# Substitutions in a minibinder against a Flavobacterium T9SS type A sorting domain-containing protein

Target sequence: MSFDVQVAIALSPNPSNGELIKINSNLELDVIELYAVNGQLVQKIEQPTRVGEVYELKNLEKGFYLAKITTGAQSVIKKIIVQ

Starting binder sequence: SEKELAKALYEKLIKIARKVAEEAVKKGLSEDEVESRVLYVIMDILKDPNRRDVFTPEEYEAFLKDEKMVGRLMARIDEVIEEVVEELSQ

The predicted pose of the binder on its target:
């Protein structure tokens, strides 16, 4: 059919010191997968716990990451910079 | 040199990112959707150390261990997307 519904997902802070990154989403998320740049899975959270519209990523080491965030049949990819 | 090898893969990835962004913008995708497609394609390439259509093993190894070059890629992707959106959304 037509284009997909617009997904509004925002991460903050980005860049981060890695202690806590908040993911704000207007949709309920099914899976959050965090990959290193070479595709190595660093963290996978299935059925993540939501407080309000916020999900949390904690205790990330310094580096560059790609977050694959899945809601229903759709996925979005976001960059994360931890420095 | 290892820096030249890392730069070679960096430049190939930027060319790929630009092409993906151009196709996505022409399809009318939002800037966030364009970003997701570009990042997905880049990740799909880099997760496979045997993508000989894109890189040699030496380029792959040199690029991934060069933190500055990886950081440049991450920053440059944002710029490429903005450039493509500006050029094609007039």

All structures and binding outcomes here were computed, and none has been tested experimentally.

## 1. Y40->A

With Y40->A, the starting binder was predicted to be outperformed. Binder Y40, in helix 2, had rested against target I77, which alanine only grazed. Binder L39 also lost touch with target L66, and binder E33 came near the like-charged target D4. These contacts did not explain the gain, but the aromatic ring appeared dispensable. This candidate became the baseline.

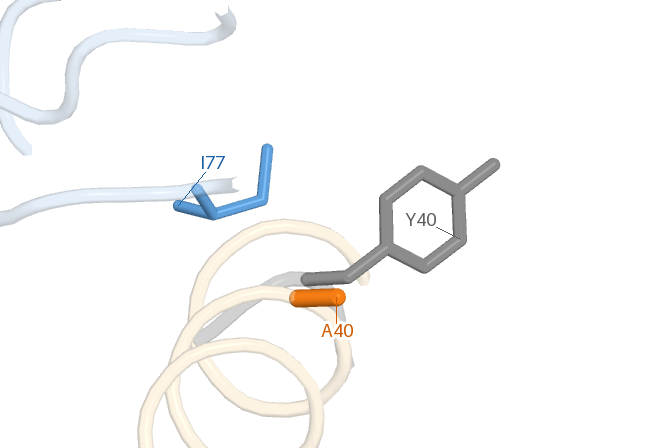
Y40->A beside target I77, with the old side chain gray, the new one orange and target residues blue. Dashes in these pictures mark polar contacts in a single prediction; only those that persist from model to model count as bonds in the text.

## 2. D32->N + L64->F

Applied together, D32->N + L64->F were predicted to be detrimental to binding. In helix 2, D32 had lightly touched target K78, whereas the neutral asparagine lay against target Q6. In helix 3, phenylalanine kept leucine's contact with target N38. Binder L39 regained target L66 but left K78 and K79, and binder L46 left target V37. That loosening of helix 2 may have outweighed the added contacts, and the baseline stood.

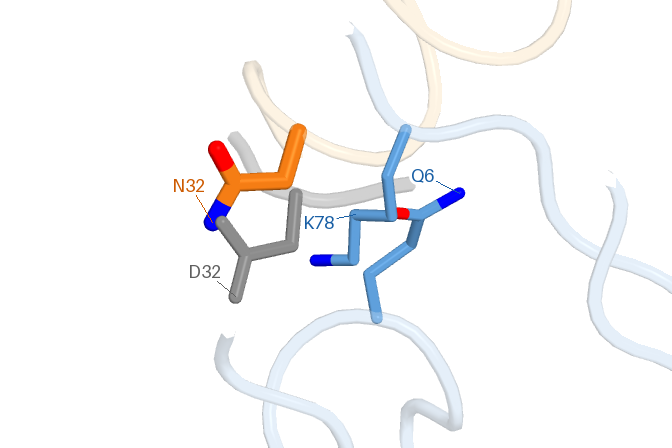
D32->N with target Q6 and K78.

## 3. E33->N

Against the baseline, E33->N was predicted to leave binding about unchanged. Asparagine removed the helix 2 negative charge near target D4, but only brushed target V5 and Q6. Relieving that repulsion was apparently not enough, and the substitution was not kept.

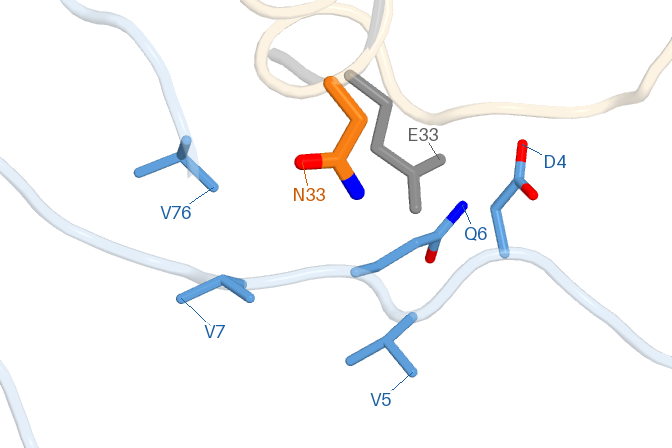
E33->N among target D4, V5, Q6, V7 and V76.

## 4. G28->Y + D78->W

For the binder carrying G28->Y + D78->W, modelled association was disfavored relative to the baseline. Loop position 28 had no steady target contact with either residue. In helix 4, D78 had formed a salt bridge with target K79, which tryptophan scarcely reached. Binder E35 took up a salt bridge to that lysine and binder M74 gained a backbone hydrogen bond to it. Losing the aspartate was a plausible cost, though replacing a flexible loop glycine could also have mattered. Both were dropped.

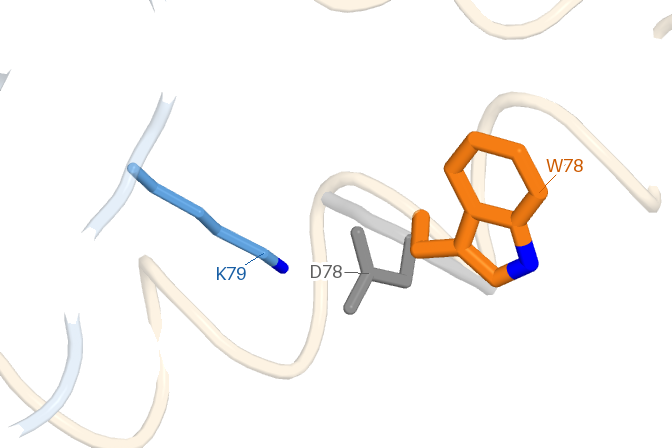
D78->W beside target K79.

## 5. E67->M

With E67->M swapped in, the binder was expected to bind much like the baseline. Methionine, in helix 4, settled against target F64, which glutamate had only skimmed, and binder L39 regained target L66. Binder L46 lost target V37, however, perhaps cancelling the extra hydrophobic contact. E67 stayed.

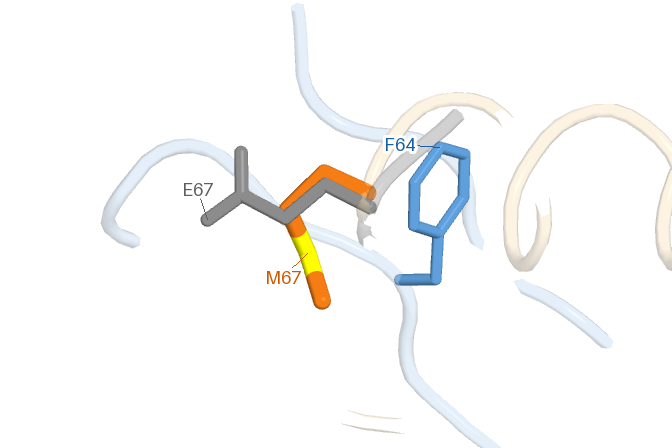
E67->M beside target F64.

## 6. S36->V + E67->V

Set against S36->V + E67->V, the baseline was predicted to be by far the better binder, and it was retained. The candidate could not be placed reliably on the target, so its contacts were unknown. Binder S36, in helix 2, had hydrogen-bonded to the backbone of target I77, which a valine side chain cannot do. Since E67 had hardly touched target F64 and had tolerated methionine, the serine was the likelier loss, although the pair did not isolate it.

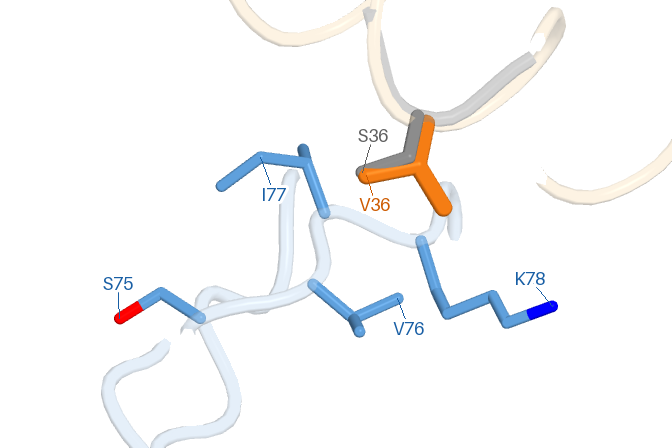
S36->V laid onto the baseline's pose, with target S75, V76, I77 and K78.

## 7. M43->I + M74->E

In this binder, M43->I + M74->E were predicted to be severely detrimental, and no trustworthy binding pose emerged. M43, in helix 2, had lain on target Y35 and L66, while M74, in helix 4, had covered target V37, F64 and K79. Glutamate would bring a charge onto a largely hydrophobic patch, and isoleucine would branch close to the helix backbone. Either could have disrupted the fit, and neither was kept.

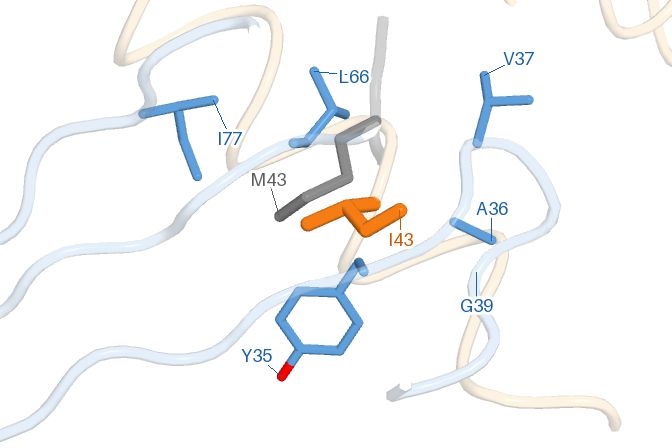
M43->I among target Y35, A36, V37, G39, L66 and I77.

## 8. S30->H + L46->N

Compared with the baseline, S30->H + L46->N were predicted to make a much poorer binder. Loop residue S30 had made no steady target contact, while histidine reached target F3. In helix 2, L46 had rested on target V37, and asparagine instead hydrogen-bonded to its backbone. Binder K47 also met target G39. Trading hydrophobic cover for a polar group, which must shed water to bind, may have been costly, though the histidine could have contributed. The pair was discarded.

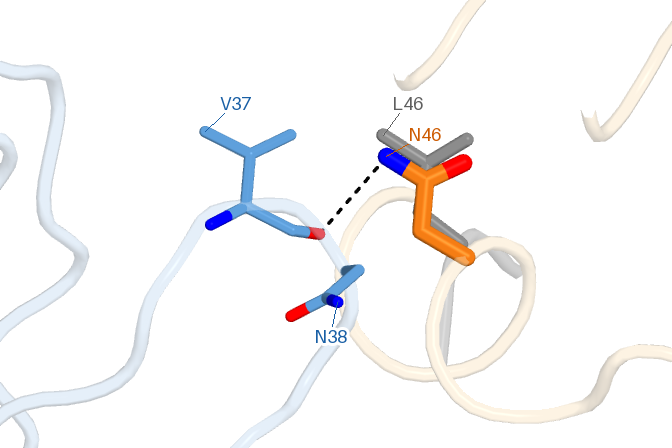
L46->N with target V37 and N38.

## 9. E33->Q + I42->F

With E33->Q + I42->F, computed association was favored over the baseline. Glutamine removed the like-charge approach to target D4 and hydrogen-bonded to target Q6, which the shorter asparagine had not done. Position 42, also in helix 2, had no steady target contact before or after, so any effect of phenylalanine was probably indirect. Binder L39 regained target L66, and binder M74 made a backbone hydrogen bond to target K79. The credit could not be divided, and both substitutions entered the baseline.

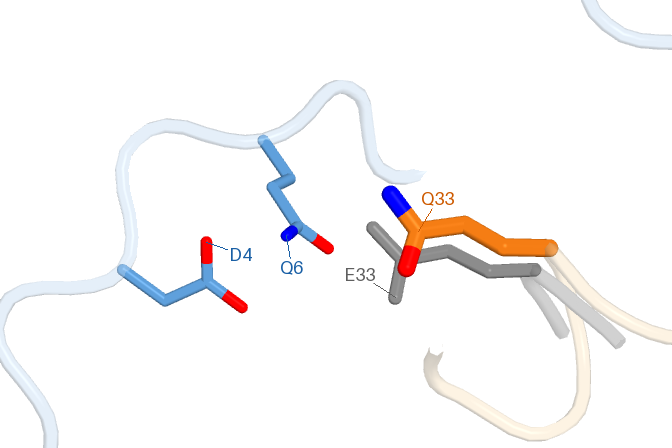
E33->Q with target D4 and Q6.

## 10. D32->N + V70->A

Once D32->N + V70->A went in, the binder was expected to be much weaker. D32 had formed a salt bridge with target K78 in this baseline, and asparagine again lay against target Q6. In helix 4, alanine still touched target V37 and F64, but with less hydrophobic bulk than valine. Binder L39 lost target K78 and binder M74 lost target F64, which a new salt bridge from binder E35 to target K79 apparently did not offset. Neither substitution was retained.

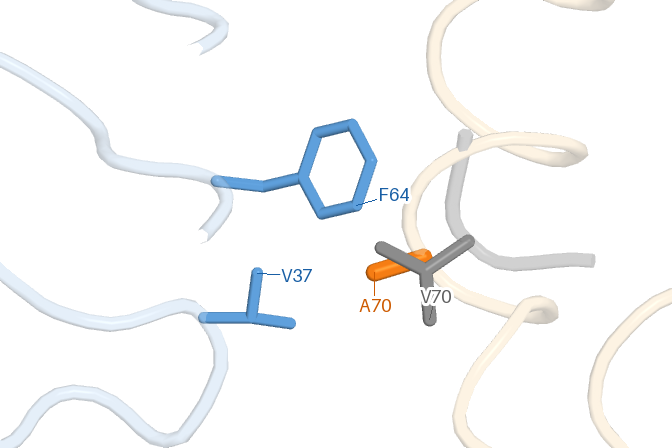
V70->A with target V37 and F64.

## 11. L64->Y + G71->V

Against L64->Y + G71->V, the baseline was predicted to remain much the better binder, and it stood. Tyrosine preserved leucine's packing on target V37 and N38 and added hydrogen bonding to their backbone. In helix 4, G71 had been just within reach of target F64, whereas valine made no steady contact. The contacts offered little explanation for so large a loss, though a branched side chain in place of glycine might have strained the binder's own packing.

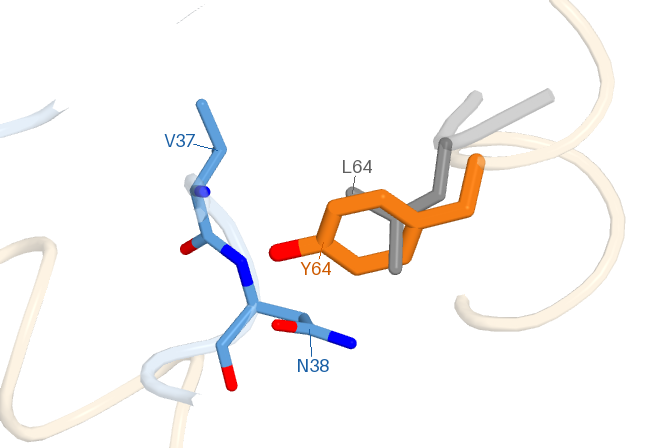
L64->Y with target V37 and N38.

## 12. S36->Y + M43->I

Introducing S36->Y + M43->I was predicted to be strongly detrimental to binding. Tyrosine spread over target S75, V76 and I77 but gave up serine's hydrogen bond to the I77 backbone. Isoleucine kept methionine's partners, target Y35 and L66. The salt bridge from binder D32 to target K78 disappeared, and binder L39 left target K78 and K79. Despite new contacts elsewhere, this suggested that the large ring had displaced helix 2 along the target strand. The baseline was kept.

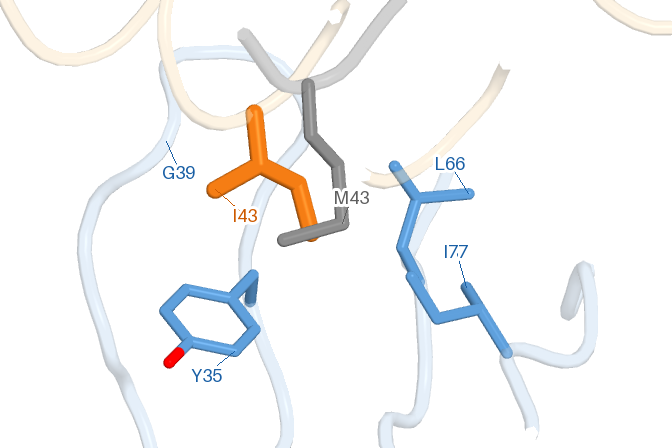
M43->I with target Y35, G39, L66 and I77.

## 13. M43->H + V70->I

Relative to the baseline, M43->H + V70->I were predicted to yield a better binder. Histidine lay on target Y35 and L66 as methionine had, offering a flat ring that may suit the neighboring tyrosine. The larger isoleucine stayed on target F64 but no longer touched V37. With no new partners gained, a closer fit was a possible reason, though neither substitution was tested alone. Both were carried forward.

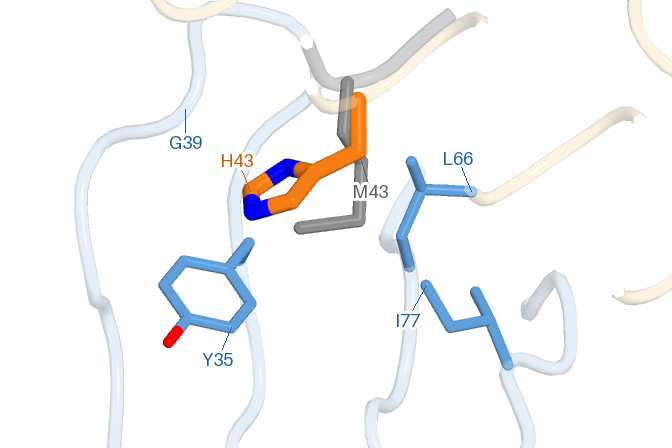
M43->H with target Y35, G39, L66 and I77.

## 14. L29->N

For the binder carrying L29->N, predicted association was on par with the baseline. Neither side chain at this loop position made steady contact with the target, consistent with its indifference to a polar replacement. L29 was retained.

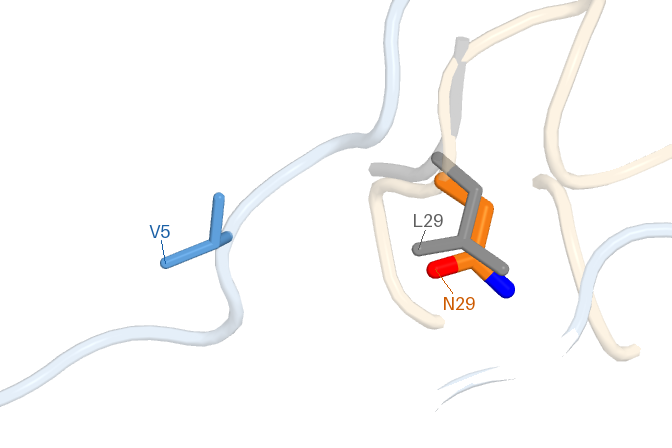
L29->N with target V5.

## 15. S36->F + L39->V

Swapping in S36->F + L39->V gave a far weaker binder in the models. Phenylalanine contacted target Q6, V76 and I77 but could not supply serine's hydrogen bond. In helix 2, L39 had spanned target L66, I77, K78 and K79, whereas the shorter valine reached only I77. Binder M74 also lost its backbone hydrogen bond to target K79. Both a polar anchor and hydrophobic reach had gone, probably at a cost, and the pair was rejected.

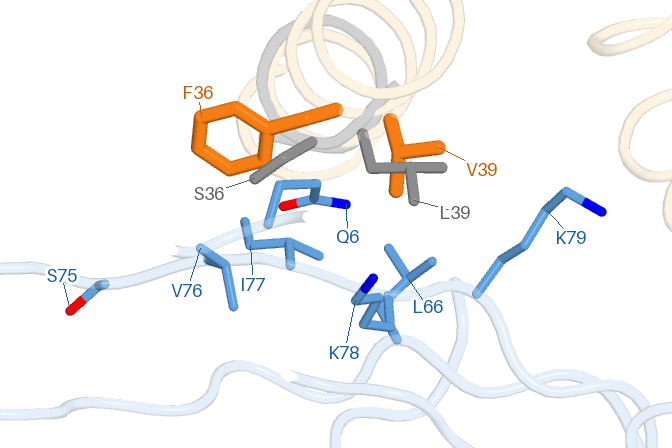
S36->F + L39->V with target Q6, L66, S75, V76, I77, K78 and K79.

## 16. Y60->W + L64->F

With Y60->W + L64->F, the baseline was predicted to be roughly matched. In helix 3, tryptophan leaned on target N38, which tyrosine had only grazed, and phenylalanine kept leucine's contacts with target V37 and N38. Binder M74 gained target V37, but binder L46 lost it and binder H43 lost target L66. The extra bulk seemed merely to redistribute packing, and neither substitution was adopted.

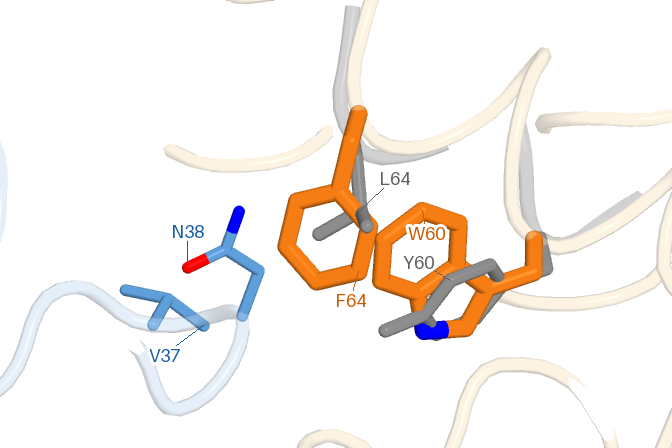
Y60->W + L64->F with target V37 and N38.

## The final binder and the target's preferences

The best design was candidate 13, carrying E33->Q + Y40->A + I42->F + M43->H + V70->I. It was predicted to bind far better than the start, with a confidently modelled interface.

Final binder sequence: SEKELAKALYEKLIKIARKVAEEAVKKGLSEDQVESRVLAVFHDILKDPNRRDVFTPEEYEAFLKDEKMIGRLMARIDEVIEEVVEELSQ

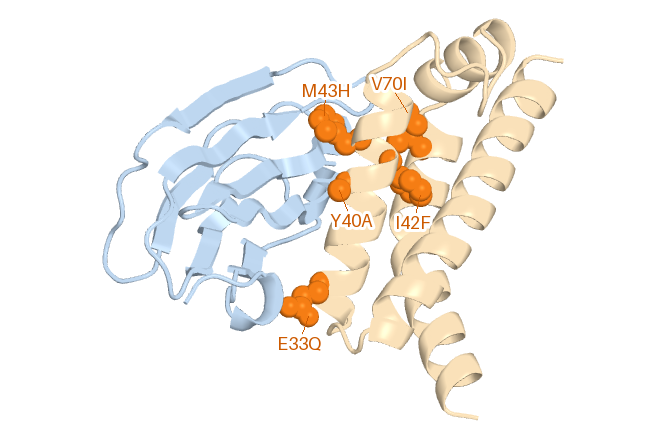
The final complex, with the target pale blue, the binder pale orange and side chains that differ from the start as orange spheres.

Along the target strand, the predictions favored a small hydrogen-bonding serine at binder position 36 for the I77 backbone, and a leucine at 39 long enough to span target L66 and I77 through K79. On the adjoining surface they favored binder H43 against target Y35 and L66, with hydrophobic side chains at binder 46 for target V37, 64 for V37 and N38, 70 for F64, and 74 for F64, K79 and I81. An acidic binder residue at 78 complemented target K79. Alanine sufficed at binder 40, and glutamine at 33 with phenylalanine at 42 was favored as a pair.

The predictions argued against hydrophobic or bulky replacements for binder S36, shrinking L39 or position 70, polar or charged residues at 46 and 74, isoleucine at 43, valine at 71, and removing the acids at 32 and 78. Each of these was tried only alongside another substitution, so the individual penalties remained inferences. Added contact at binder 60 or 67 brought no predicted gain.